Minibinder design against a Pseudomonadota alpha/beta hydrolase

Target sequence: MGQSDVPKSYRATDVAPLLFKLTQQFSGGRQFDLVSHDIGNWNTYPLVVQHPEAIRRVVFMEAPIPDEEIYSFPAFTPQGESLVWHFSFFAADGKLAETLISGKERFFFEHFIKEHATNKSAFTSELLDMYAKSYAKPHSLNAAFEYYRVLNQDVQDNKALGQTKITIPELAIGGGGHGGMGQFQIDQMRRFATNVTGEVLPGCGHWLPEECPGPLNRALIDFLETP

Starting binder sequence: MSGLDIIRDDRGRLRLLSPDEVLAFPASTSDESLRAIIEAFAEYVAVELSDERVDELVERARELIADGYDSLVLRREDDDVVVSGIDFDESAS

Computed backbone of the complex, before any changes:
Amino acid sequence: MGQSDVPKSYRATDVAPLLFKLTQQFSGGRQFDLVSHDIGNWNTYPLVVQHPEAIRRVVFMEAPIPDEEIYSFPAFTPQGESLVWHFSFFAADGKLAETLISGKERFFFEHFIKEHATNKSAFTSELLDMYAKSYAKPHSLNAAFEYYRVLNQDVQDNKALGQTKITIPELAIGGGGHGGMGQFQIDQMRRFATNVTGEVLPGCGHWLPEECPGPLNRALIDFLETP
Amino acid sequence: MSGLDIIRDDRGRLRLLSPDEVLAFPASTSDESLRAIIEAFAEYVAVELSDERVDELVERARELIADGYDSLVLRREDDDVVVSGIDFDESAS
């Protein structure tokens, strides 16, 4: 049993091959499209670099690819709460975030979500209750936060991956309002890719599907449905 | 709650609902295809399944498909995998 007890790795270069193997069960050997949001970007980036021939088009939304720039993000701002202070909190050893958030998911995630939103009314009580129930499932907090605990390794891995630029068609989307990454999403992706279409969605924060479903769906359809 | 990945091709789709949960629209419902999906998902979530347990999950997936579900939810629960069904219209955009 010891030899079969390999611990789960959250390192994106370890997760991406497993995710790719899973995607191959659905593609039948044909190219497929990827649409990625937030920390999904962290696994999607190495997946695309490792398997560009399998992917027709890729969309990256609303999270930086882990690289040296993340170390320059402000932990404290004159305007109040930093939009990225959670990087340090979630990454803290000893399951600190899980321990403090468990049993308080509804309170914590309502605050967290709304601090990253322009259109806060998109987050009804019913929707927030649903998210809190999802995070309260066994292992859900730990799985989410373990990705933050390996960010330093991902930064180093992505230096190596970045020697090969993504050349497949890419759409980079940032939210233009409070909470969104805006133009930064596009500018960063152009350092990793040579074929980037960029969109900044005005009046939208970080949570593009909830805050701006119409404009987001239009952008996705235009990019993915064009021959 | 933002690791949503949508993978599109002619008929098959995969959506990550959370790090431990995927929504799958299989392109093929053969036992071979369903087994491959379950084994790849178990590897992705770092769960070791016996061949017997995989057989049980394939049988469960086929029951759900026979009951009219056009998509499957695969989720890690502790050291196991569970399969449940969601109709496309219930999966929420």

All structures and outcomes here are computed predictions of the interface, and none has been checked by experiment.

1. I7L+V45Y was predicted to destabilize the complex. On the binder's first strand, I7 had rested against target T23, F32 and L34, and leucine lost F32, perhaps because it branches farther from the backbone. Y45, on the binder helix, only grazed the target. The parent sequence was kept.

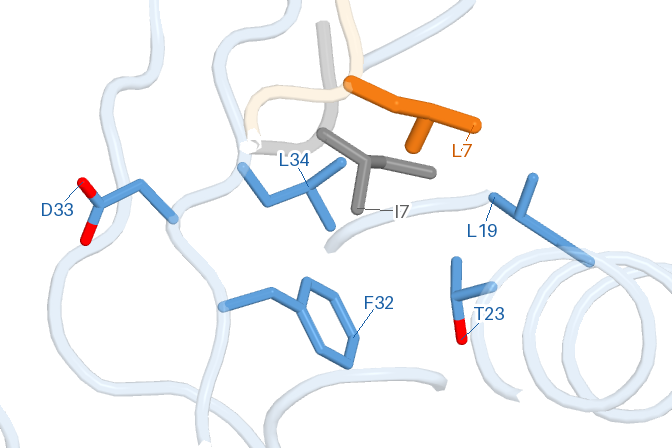
I7L near target T23, F32 and L34, with the old side chain gray, the new one orange and target residues blue. Throughout, dashed lines are the polar contacts of just the one model drawn; the text counts only contacts that most of the models share.

2. L4E+I6L+D78G had lower predicted affinity and was dropped. Binder I6 had hydrogen-bonded backbone to backbone with target V35, and loop residue D78 had bonded to target H139. Both links disappeared, E4 found no lasting partner, and the binder docked differently, possibly because its first strand no longer held.

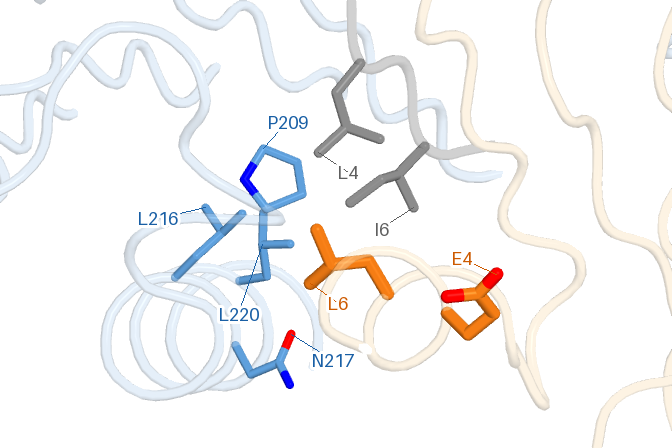
I6L and L4E near target P209, L216, N217 and L220, with the old binder laid onto the new pose.

3. L14S+Y44N+V45A was predicted to destabilize the complex severely and was discarded. Binder L14 had covered target L22, T23 and F26, while Y44 lay against target V15, L18 and L19. No reliable pose emerged, plausibly because small polar side chains could not cover this largely hydrophobic helix face.

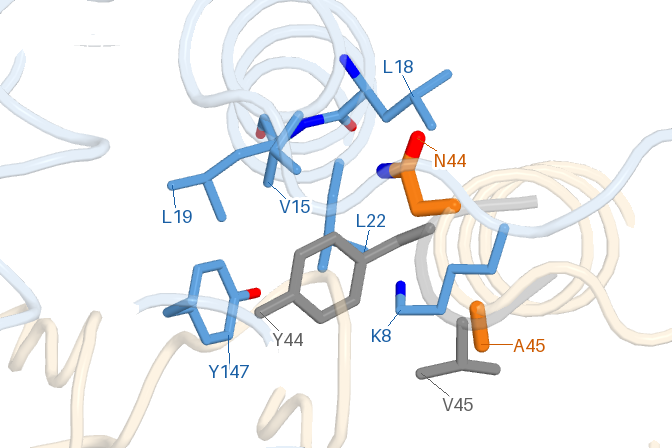
Y44N and V45A near target V15, L18 and L19, laid onto the earlier design's pose.

4. With I6Q+D10S+L14E, predicted affinity was far lower, and the parent sequence stayed. Binder Q6 kept the backbone bond to target V35 but not the packing, and S10 gave up a salt bridge to target R30. In the shifted pose E14 had no steady contact, consistent with a charge being ill suited to target L22 and F26.

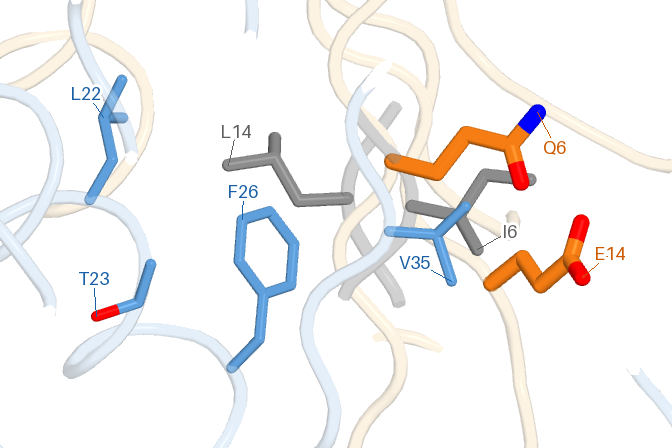
I6Q and L14E near target L22, T23, F26 and V35.

5. M1V+R13L+L16N lowered predicted affinity and was not kept. Binder M1 had reached target Y131 and Y135, and L16 had leaned on target L19. The pose shifted and none of the new residues held a contact. Valine may be too short for the tyrosines, and asparagine too polar for a leucine partner.

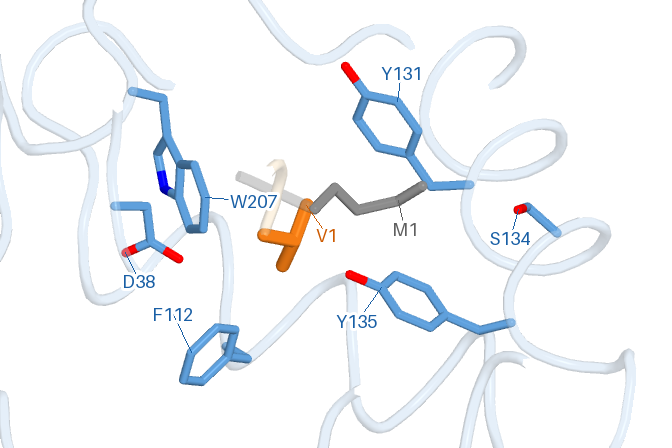
M1V near target Y131, Y135 and W207.

6. Y44K+A46V+E48D was predicted to destabilize the complex strongly and was rejected. No dependable pose was found. Lysine put a charge where the binder's tyrosine had covered target V15, L18 and L19, a likely cost, although the loop swaps near target K8 and D5 may have contributed.

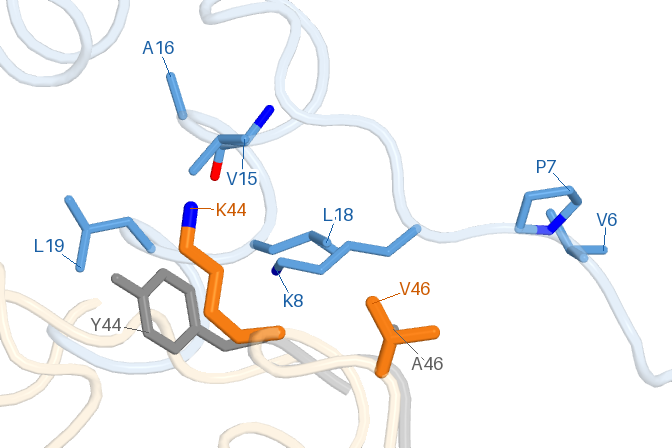
Y44K and A46V near target K8, V15, L18 and L19, laid onto the earlier design's pose.

7. Predicted affinity was lower for D5Y+D9A+Y44I, so the parent sequence remained. Binder Y5 packed against target L19, S36 and G40 but lost the hydrogen bond to S36, and A9 traded its bond to target S27 for contact with F26. I44 touched target L18 and L22 but not V15 or L19. The added packing apparently did not repay these losses.

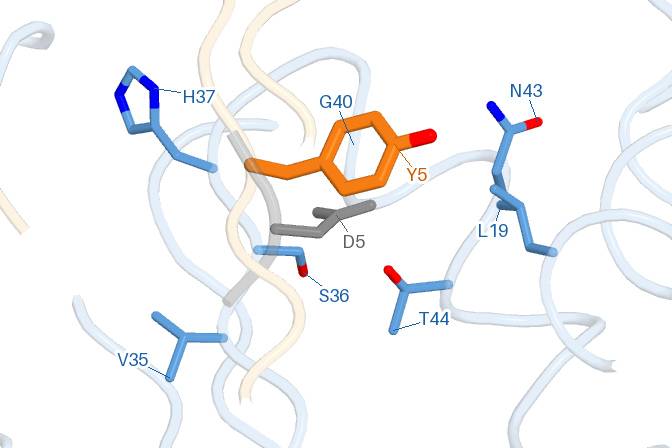
D5Y near target L19, S36 and G40.

8. S18Q+E48T was predicted to stabilize the complex and became the parent sequence. Threonine removed a binder negative charge from beside target D5, plausibly relieving repulsion. Q18, in a binder loop, merely brushed target Y147, but nearby binder D20 gained a salt bridge to target K8 and a hydrogen bond to Y147. Either swap could have been responsible.

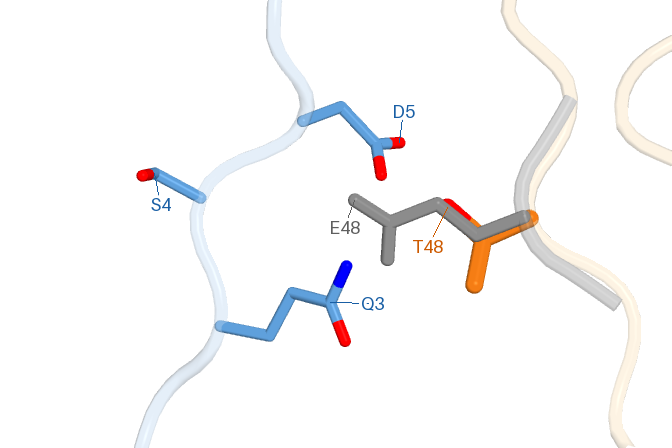
E48T near target Q3, S4 and D5.

9. L4Q+L16F+L23M gave much lower predicted affinity and was set aside. Binder L4 had packed on target L34 and S36, which glutamine did not do. In a shifted pose, F16 met target T23, F26 and F32 and bonded to the backbone of D33 and V35, while M23 added target F26. These gains may reflect a displaced binder more than a good fit.

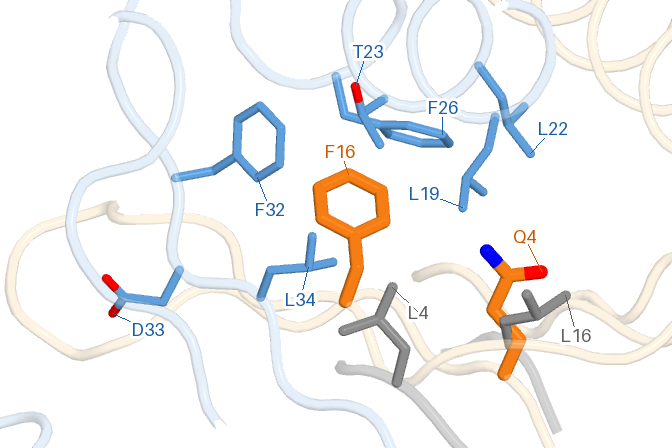
L4Q and L16F near target L19, T23, F26 and F32, with the old binder laid onto the new pose.

10. L14I+A36I+F41G was predicted to destabilize the complex greatly, leaving the parent sequence in place. Binder L14 had contacted target L22 and F26, A36 had sat against target Q25, and F41 had only skimmed L22. With no trustworthy pose the cause is uncertain, though glycine could have weakened the binder's helix and core.

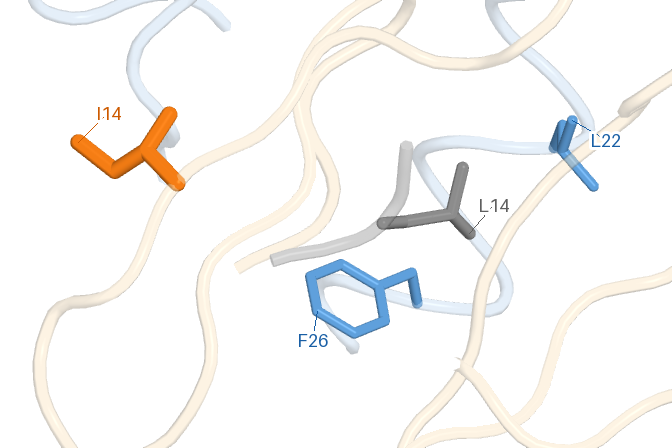
L14I near target L22 and F26, laid onto the earlier design's pose.

11. L14F left predicted affinity essentially unchanged and was not adopted. The ring kept contact with target F26 but lost L22, and binder D20 exchanged target K8 and Y147 for S134. This second-strand position evidently tolerated an aromatic side chain without benefiting from it.

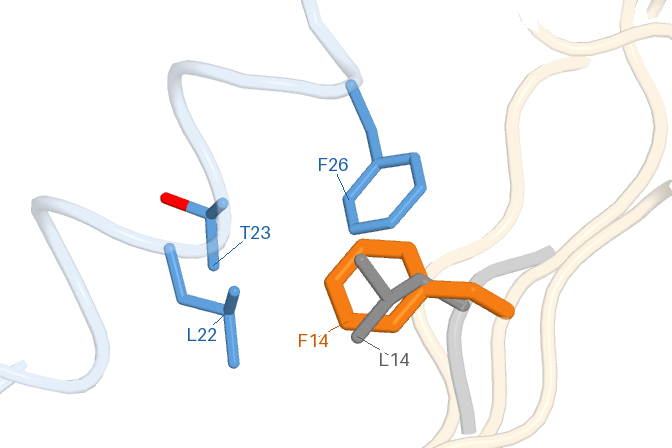
L14F near target L22, T23 and F26.

12. R13T raised predicted affinity and was carried forward. Both residues only grazed target F26, so local contacts do not explain the gain, though threonine generally suits a strand. Elsewhere, the backbones of binder M1 and S2 bonded to target D38, and binder I7 reached F26. Binder D20 lost target K8 and Y147, suggesting those links were dispensable.

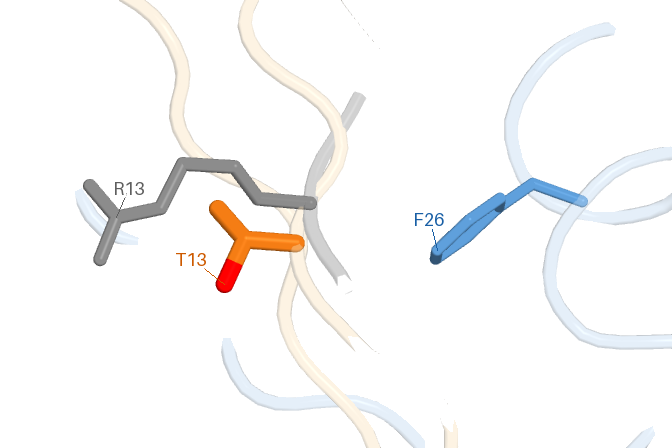
R13T beside target F26.

13. L14M+P19E+D78G was predicted to stabilize the complex and became the new parent sequence. Flexible, nonpolar M14 reached target L22 as well as F26. Binder E19 lost proline's contact with target A143 but kept Y135 and A144, adding a hydrogen bond to Y135. Position 78 had no stable contact before or after. As the pose shifted, binder M1 and G3 formed backbone bonds with target H37. No single swap can be credited.

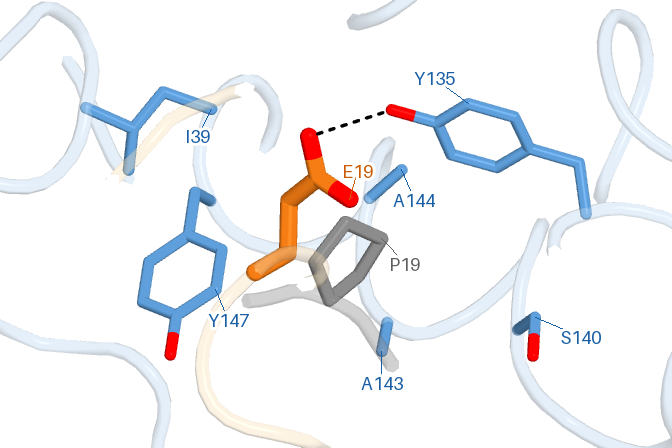
P19E near target Y135, A143 and A144.

14. For E21H+E77D, predicted affinity was lower, and neither swap was kept. Binder H21 still packed against target A143 but lost glutamate's hydrogen bond to H139. D77 lost the salt bridge to target K137, probably because aspartate is shorter.

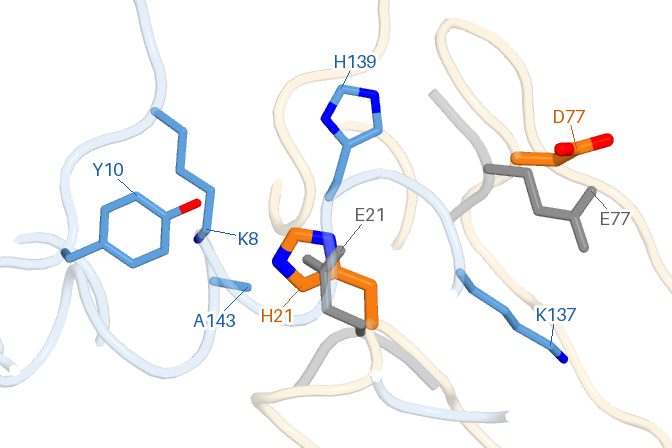
E21H and E77D near target K137, H139 and A143.

15. D5V+F41Q was predicted to destabilize the complex and was dropped. Binder V5 touched target G40 in place of the backbone bond to V35. The strand pairing slid, with binder L4 and I6 taking over target H37 and V35, and L4 leaving target L19. Q41 grazed target L22 as phenylalanine had, so any cost there may lie in the binder's own packing.

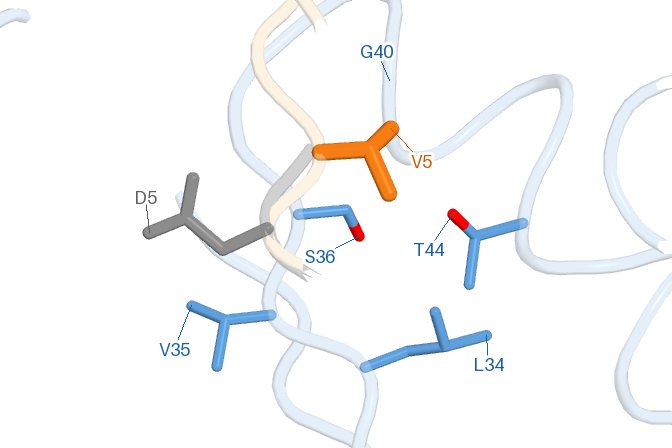
D5V near target V35, S36 and G40.

The best design was variant 13, carrying R13T+L14M+S18Q+P19E+E48T+D78G. Its interface was modelled with confidence, and its predicted affinity was far higher than the starting binder's.

Final binder sequence: MSGLDIIRDDRGTMRLLQEDEVLAFPASTSDESLRAIIEAFAEYVAVTLSDERVDELVERARELIADGYDSLVLRREGDDVVVSGIDFDESAS

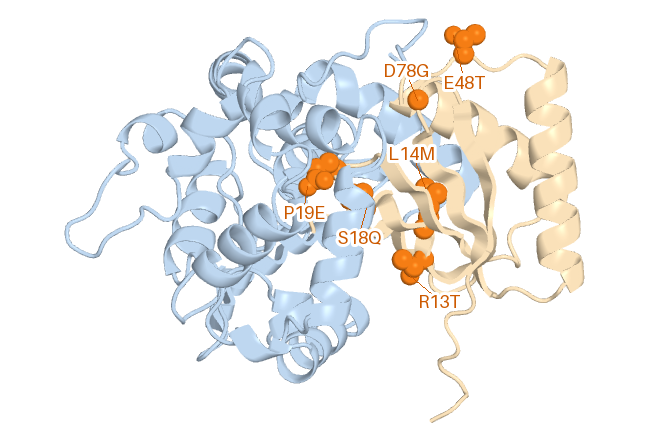
The final complex, with the target pale blue, the binder pale orange and side chains that differ from the start as orange spheres.

The predictions favor a binder strand paired with the target's strand, here through the backbones of binder G3, D5 and I7 with target H37, V35 and D33. Beside it, they favor nonpolar cover for the target helix from V15 to F26: binder L4 on L19, I6 on T23 and F26, M14 and L16 on L22, and a large aromatic Y44 on V15, L18 and L19. Long, nonpolar binder M1 suits target Y131, Y135 and W207.

Around the rim, the models favor acidic binder residues that can reach their partners: D10 for target R30, E19 for Y135, E21 for H139, E43 for K21 and E77 for K137. Threonine is favored over arginine at binder position 13, and a neutral residue may suit position 48, near target D5. Polar or charged swaps at binder positions 4, 14, 16 and 44 and shorter side chains at 1 and 77 look best avoided, though each was tested only alongside other swaps.